The target was large ribosomal subunit protein bL21 from the Terrabacteria group, possibly a single domain of it.

Target sequence: MFAIIETGGKQILVKEGQTIFIEKIEGQEGSTVKFDKVLLVGEKIGKPYLEKAYVEGVIQKQGKSKKIIVYRHNAKSTHKRKLGHRQPYTRVEVKKIVG

Starting antibody Fv, numbered sequentially along its heavy (H:) and light (L:) chains: VH: DVQLQESGPSLVKPSQTLSLTCSVTGDPLGIIFWSWIRKFPGNRLEYMGYVNFNGDASYNPSLKSRISITRDTSKNQYYLDLNSVTTEDTATYYCANLIRGYWGQGTLVTVSA VL: DIVLTQSPATLSVTPGNSVSLSCRASQSFNLIFHWYQQKSHESPRLLIKFDSRRSSGIPSRFSGSGSGTDFTLSINSVETEDFGMYFCQQLDLPENTFGGGTKLEIK

Structure prediction before any mutation:
Amino acid sequence: MFAIIETGGKQILVKEGQTIFIEKIEGQEGSTVKFDKVLLVGEKIGKPYLEKAYVEGVIQKQGKSKKIIVYRHNAKSTHKRKLGHRQPYTRVEVKKIVG
Amino acid sequence: DVQLQESGPSLVKPSQTLSLTCSVTGDPLGIIFWSWIRKFPGNRLEYMGYVNFNGDASYNPSLKSRISITRDTSKNQYYLDLNSVTTEDTATYYCANLIRGYWGQGTLVTVSA
Amino acid sequence: DIVLTQSPATLSVTPGNSVSLSCRASQSFNLIFHWYQQKSHESPRLLIKFDSRRSSGIPSRFSGSGSGTDFTLSINSVETEDFGMYFCQQLDLPENTFGGGTKLEIK
Repeated sequence: MFAIIETGGKQILVKEGQTIFIEKIEGQEGSTVKFDKVLLVGEKIGKPYLEKAYVEGVIQKQGKSKKIIVYRHNAKSTHKRKLGHRQPYTRVEVKKIVG
Repeated sequence: DVQLQESGPSLVKPSQTLSLTCSVTGDPLGIIFWSWIRKFPGNRLEYMGYVNFNGDASYNPSLKSRISITRDTSKNQYYLDLNSVTTEDTATYYCANLIRGYWGQGTLVTVSA
Repeated sequence: DIVLTQSPATLSVTPGNSVSLSCRASQSFNLIFHWYQQKSHESPRLLIKFDSRRSSGIPSRFSGSGSGTDFTLSINSVETEDFGMYFCQQLDLPENTFGGGTKLEIK
């Protein structure tokens, strides 16, 4: 069973047991978080939100993304582009989808 | 049930803007992800983009400079504008909700001088 | 970008035989994966939603399976109305991708 949630202005597909990387939210590592902006659960679709639905997770890490090196997919013509930007993120394990 | 229906011109001249309307019945546009897709001669499907429940749009990068997808919730319609068309834009155009798998009947648009 | 590669491009079959159609993703993605049938002069018809669930009204001879990067549409005992194009489609927000299609034709 899966759901689509909205967090950080983005829509994210989630499944129970999945680890997701989202825009930073407040909370300590190990704490429970609840996502109540749920757009879809299984075959139920919201208009836009399913008001009785929610997704619970556990914050695993508060971090920043690593620098992104972008290169062409061609071993003979490797071209690396350095993106010197690190975005804050929260890593969450999805524990429960209710909806 | 949900029904989608495309409408618009069947013939457009090169360099003009292709404008299509999708009329939706059965669900309001307040649900997510209202898309446009086209099928070229030779049966290749190309996802073009969507407009979301809040009016935000996302586009296939290959079309981003020429495409606009908008909506009118009062009419329960959403729209495709594709600028600066060429004969390579000749295709059958579909409106669809790809999360639910709802498709319109499709409309053939020919781009010809 | 996720690429969906469908194989074979064309599959000729005698009615009554069973077939399998392949769709392979270039990388793993989240689980919105659909199979469509498109007959001549018709819009795509949703056959299998969410990788394995038959859409309403779809005969039980159609089944979907697979996970990760490899997905299969199976048709047990092909009937004459089954001939046409078959497409796979994936959604991993905000991306949408279609496979190139498999033509199922009478042998």

All structures and binding changes were computed predictions, not measurements.

## Variant 1

With asparagine in place of H:Gly30, arginine in place of H:Asn52 and isoleucine in place of L:Leu93, predicted binding was far weaker than for the running best, the starting antibody. L:Leu93 had packed against target Ile4 and Gln11, while the other two residues had only grazed the surface. No reliable pose emerged to explain the loss.

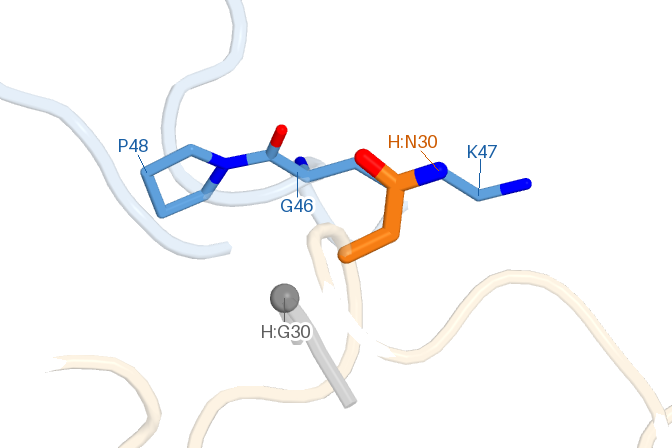
Asparagine in place of H:Gly30, overlaid on the earlier pose near target Gly46, Lys47 and Pro48, with the old side chain gray, the new orange and target residues blue. The close-ups each come from a single predicted structure, whose polar contacts are dashed; some don't hold up in repeat predictions, and the text doesn't count them.

## Variant 2

Leucine in place of H:Ile32, valine in place of L:Arg53 and proline in place of L:Leu93 brought a predicted loss in complex formation. The original residues had, respectively, rested on target Leu39 and Ile45, paired with Glu43, and covered Ile4 and Gln11. Valine could not form that salt bridge, but the uncertain pose left the cause unresolved.

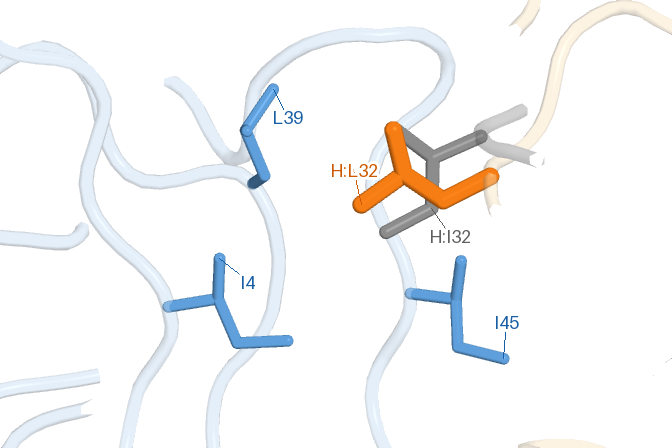
Leucine in place of H:Ile32, near target Ile4, Leu39 and Ile45.

## Variant 3

For serine in place of H:Asp27, glutamine in place of H:Asn52 and methionine in place of H:Phe53, the prediction was worse binding. The mutations removed an acid paired with target Lys47 and a ring lying against Leu39 and Pro48. The new contacts could not be reliably modelled.

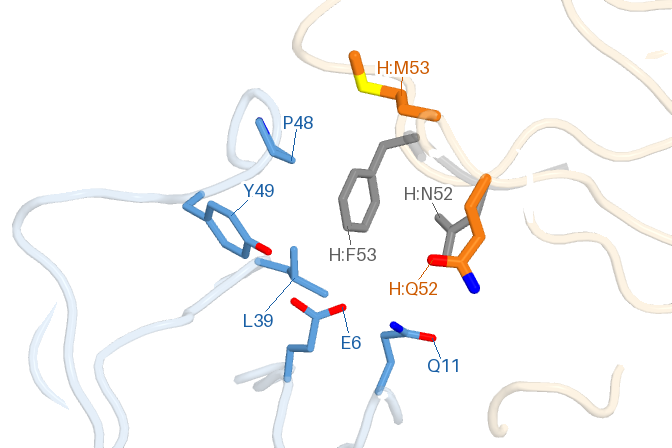
Methionine at H:53 and glutamine at H:52, overlaid on the earlier pose near target Glu6, Gln11, Leu39, Pro48 and Tyr49.

## Variant 4

The variant with lysine in place of H:Asn54 was expected to bind more strongly, and became the running best. Asparagine had made no lasting contact, whereas the longer, positively charged lysine formed a salt bridge with target Glu6. That pairing probably explained the gain.

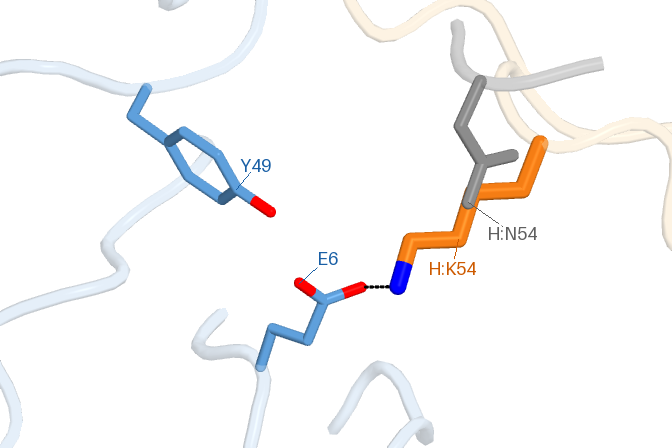
Lysine in place of H:Asn54, near target Glu6 and Tyr49.

## Variant 5

Histidine in place of H:Ile31, glycine in place of L:Ser28 and leucine in place of L:Phe50 made little predicted difference and were not retained. Neither histidine nor glycine engaged the target, and leucine kept the ring's contact with target Phe2 but not Glu43. The H:Asp27 salt bridge disappeared, perhaps offset by new L:Leu31 packing and a hydrogen bond from H:Arg100.

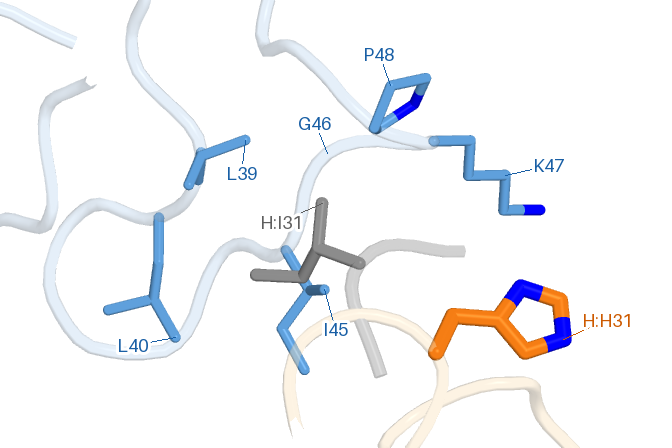
Histidine in place of H:Ile31, near target Leu39, Leu40 and Ile45 through Pro48.

## Variant 6

Glutamate in place of L:Leu93 gave much worse computed binding, with no dependable pose. Leucine had covered target Ile4 and Gln11, and a charge beside nonpolar Ile4 was plausibly costly. Since the isoleucine and proline variants had also lost, albeit alongside other mutations, leucine's shape may have mattered too.

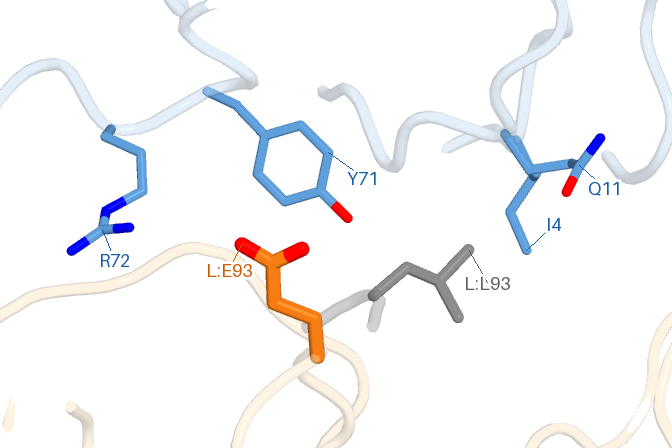
Glutamate in place of L:Leu93, overlaid on the earlier pose near target Ile4, Gln11, Tyr71 and Arg72.

## Variant 7

Tyrosine in place of H:Ile31 left predicted binding on par with the running best, which stood. The ring packed against target Ile45, which isoleucine had only brushed, but added bulk here apparently offered little.

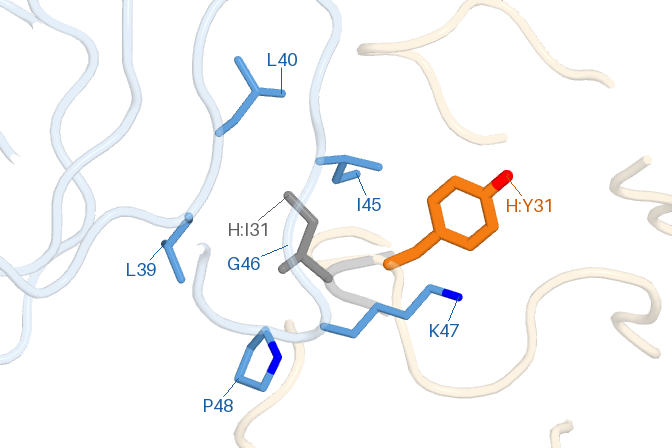
Tyrosine in place of H:Ile31, near target Leu39, Leu40 and Ile45 through Pro48.

## Variant 8

Alanine in place of H:Pro28, glutamine in place of H:Phe53 and isoleucine in place of L:Phe50 together weakened the modelled complex. Glutamine still touched target Leu39 and Pro48, even hydrogen-bonding to the latter's backbone, and isoleucine still met Phe2. However, the pose shifted, bringing H:Asp56 near the like-charged Glu6 and separating H:Asp27 from Lys47 and H:Arg100 from Ile45. These changes probably outweighed the new bond.

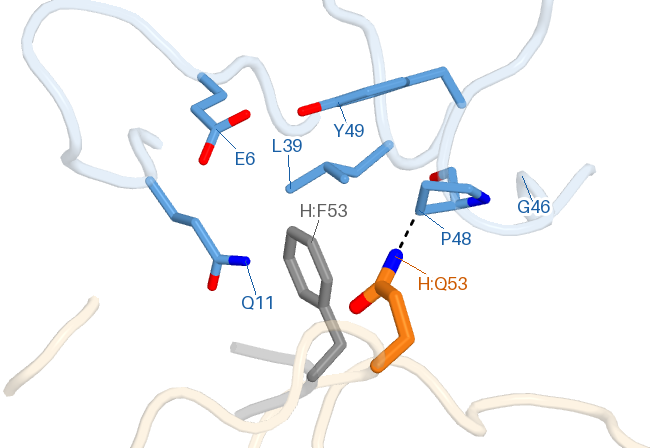
Glutamine in place of H:Phe53, near target Glu6, Gln11, Leu39, Gly46, Pro48 and Tyr49.

## Variant 9

For isoleucine in place of both H:Gly30 and L:Leu31, with aspartate in place of H:Phe53, worse binding was forecast. L:Ile31 packed more closely on target Leu13, while H:Ile30 only skimmed Ile45. Aspartate gave up the ring's packing on Leu39 and Pro48, a plausible source of the loss.

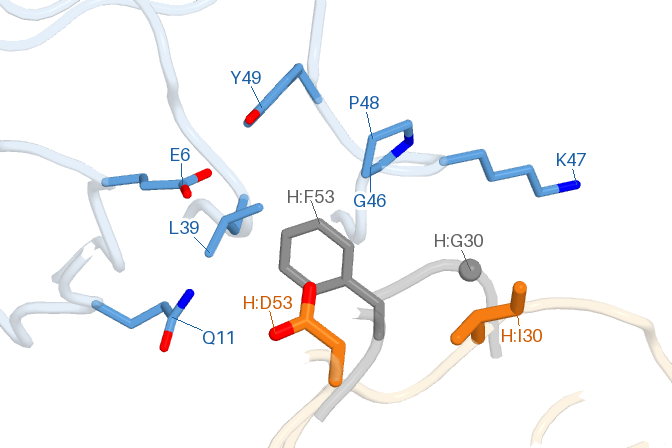
Aspartate at H:53 and isoleucine at H:30, near target Glu6, Gln11, Leu39 and Gly46 through Tyr49.

## Variant 10

The variant with alanine in place of L:Leu31, leucine in place of L:Ile32 and lysine in place of L:Arg53 was predicted to bind more strongly, and became the running best. L:Leu32 preserved packing on target Phe2 and Leu13, and L:Lys53 preserved the Glu43 salt bridge. Where leucine had scarcely reached Leu13, L:Ala31 made a backbone hydrogen bond to Lys15. L:Asp51 also paired with Lys15, and L:Asn30 bonded to the Thr19 backbone. The smaller residue may have let the loop settle closer, though no mutation was tested alone.

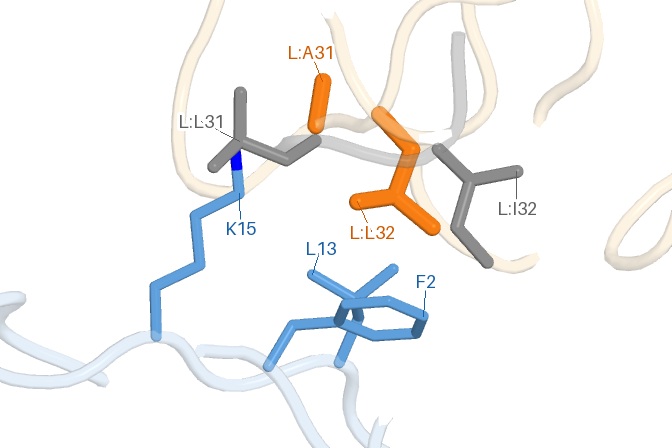
Leucine at L:32 and alanine at L:31, near target Phe2, Leu13 and Lys15.

## Variant 11

Arginine in place of H:Ile31 and tyrosine in place of H:Phe53 brought a predicted gain in complex formation, and both were carried forward. Arginine lay against target Ile45 and Lys47, where isoleucine had by then no stable contact. Tyrosine retained the ring's packing on Gln11, Leu39 and Pro48 and added hydrogen bonds to Glu6 and Gln11. Either mutation could have contributed.

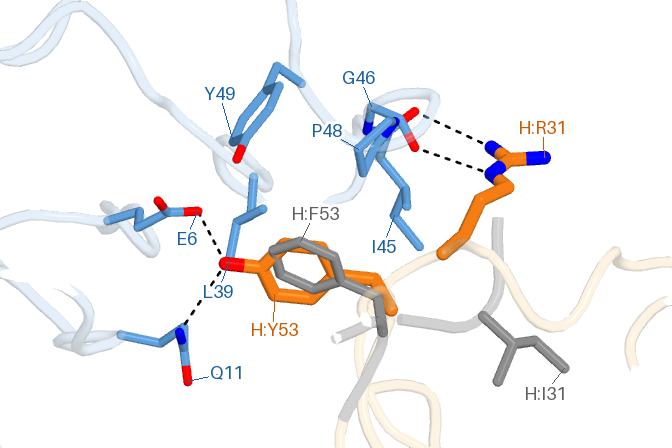
Tyrosine at H:53 and arginine at H:31, near target Glu6, Gln11, Leu39, Ile45, Gly46, Pro48 and Tyr49.

## Variant 12

For lysine in place of H:Arg31 and serine in place of H:Arg100, the computed result was worse binding. Both arginines had packed on target Ile45, and H:Arg31 also on Lys47. Neither replacement held a contact, suggesting that positive charge alone did not suffice at H:31.

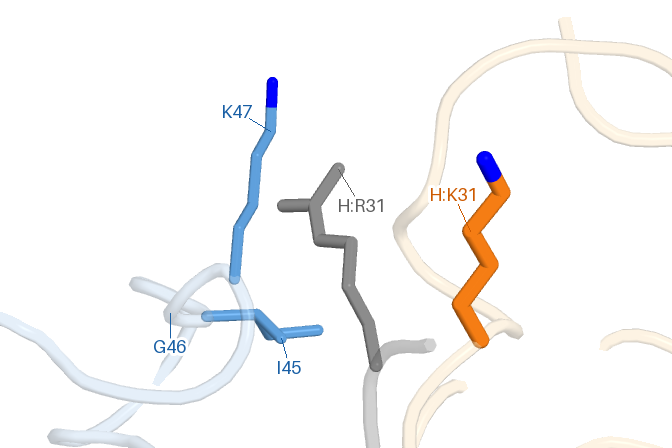
Lysine in place of H:Arg31, near target Ile45, Gly46 and Lys47.

## Variant 13

With aspartate in place of H:Tyr53, expected binding fell far below the running best, and no trustworthy pose remained. Tyrosine had covered target Gln11, Leu39 and Pro48 and bonded to Glu6 and Gln11. A short acid presumably could not fill that space and risked repelling Glu6.

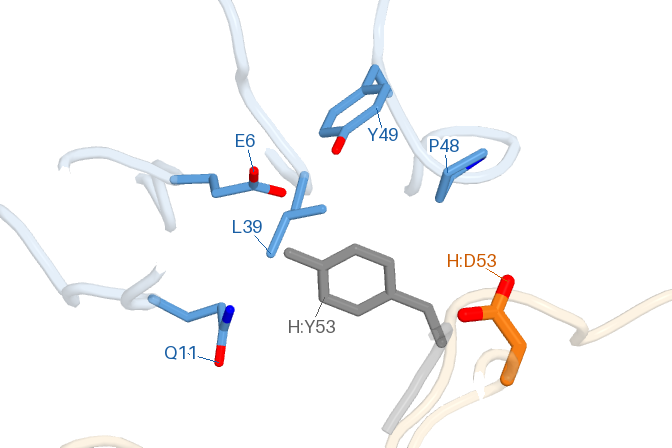
Aspartate in place of H:Tyr53, overlaid on the earlier pose near target Glu6, Gln11, Leu39, Pro48 and Tyr49.

## Variant 14

Threonine in place of H:Gly30, leucine in place of H:Ile99 and isoleucine in place of L:Asn30 strengthened the modelled complex, giving a new running best. Threonine, like glycine, only grazed target Pro48, and the H:99 contact moved from Leu40 to Ile4. L:Ile30 traded a hydrogen bond to Gln18 for broader packing across Leu13, Lys15 and Gln18. Burying more nonpolar surface may have helped, but the contributions were not separated.

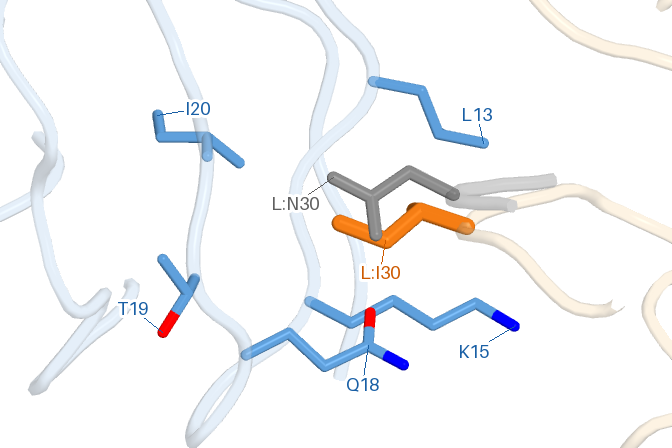
Isoleucine in place of L:Asn30, near target Leu13, Lys15, Gln18, Thr19 and Ile20.

## Variant 15

For leucine in place of H:Ile32, the prediction was essentially unchanged binding, and isoleucine stayed. Leucine kept target Ile45 and added Leu40. Meanwhile H:Arg31 lost its hydrogen bonds to the Ile45 and Gly46 backbone and approached the positive Lys47, possibly cancelling the extra packing.

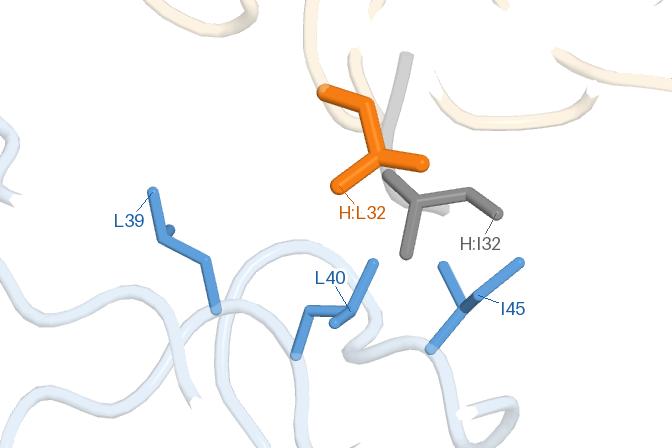
Leucine in place of H:Ile32, near target Leu39, Leu40 and Ile45.

## Variant 16

The variant with phenylalanine in place of H:Tyr53 and leucine in place of L:Asp92 was predicted to bind on par with the running best, and was not adopted. L:Asp92 had barely reached target Leu13, and leucine made no persistent contact. Phenylalanine lost both hydrogen bonds but still covered Gln11, Leu39, Pro48 and Tyr49, suggesting that the ring mattered more than its hydroxyl.

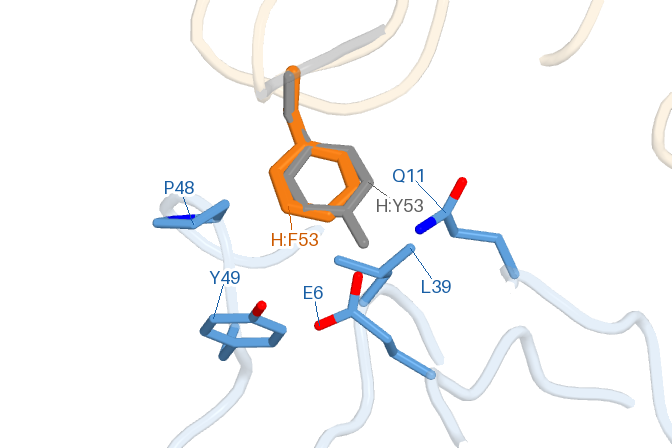
Phenylalanine in place of H:Tyr53, near target Glu6, Gln11, Leu39, Pro48 and Tyr49.

## The final design

The best design was variant 14, which also carried the mutations of variants 4, 10 and 11. Its interface was confidently modelled, and its predicted binding far exceeded that of the start.

Final sequence: VH: DVQLQESGPSLVKPSQTLSLTCSVTGDPLTRIFWSWIRKFPGNRLEYMGYVNYKGDASYNPSLKSRISITRDTSKNQYYLDLNSVTTEDTATYYCANLLRGYWGQGTLVTVSA VL: DIVLTQSPATLSVTPGNSVSLSCRASQSFIALFHWYQQKSHESPRLLIKFDSKRSSGIPSRFSGSGSGTDFTLSINSVETEDFGMYFCQQLDLPENTFGGGTKLEIK

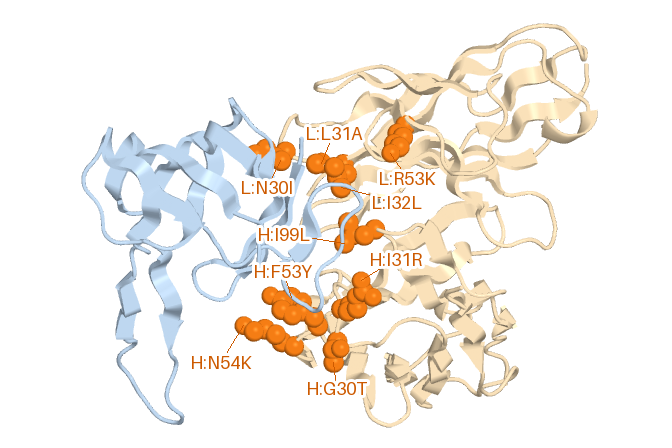
The whole final complex, with the target pale blue, the binder pale orange and side chains differing from the start as orange spheres.

The predictions favored an aromatic ring at H:53 over target Leu39 and Pro48, leucine at L:93 against Ile4 and Gln11, and lysine at H:54 opposite Glu6. Single mutations supported each of these positions.

Less directly, they favored nonpolar residues at L:30, L:32, L:50, H:32 and H:99 to cover target Phe2, Ile4, Leu13 and Ile45, with a small residue at L:31. Arginines at H:31 and H:100 suited the loop around Ile45. Complementary charges completed the interface, with L:Lys49 and L:Lys53 facing Glu43 and L:Asp51 facing Lys15.

The clearest things to avoid were acids at H:53 or L:93. More tentatively, the predictions disfavored any other departure from the ring or the leucine at those positions, and replacing both heavy-chain arginines at once.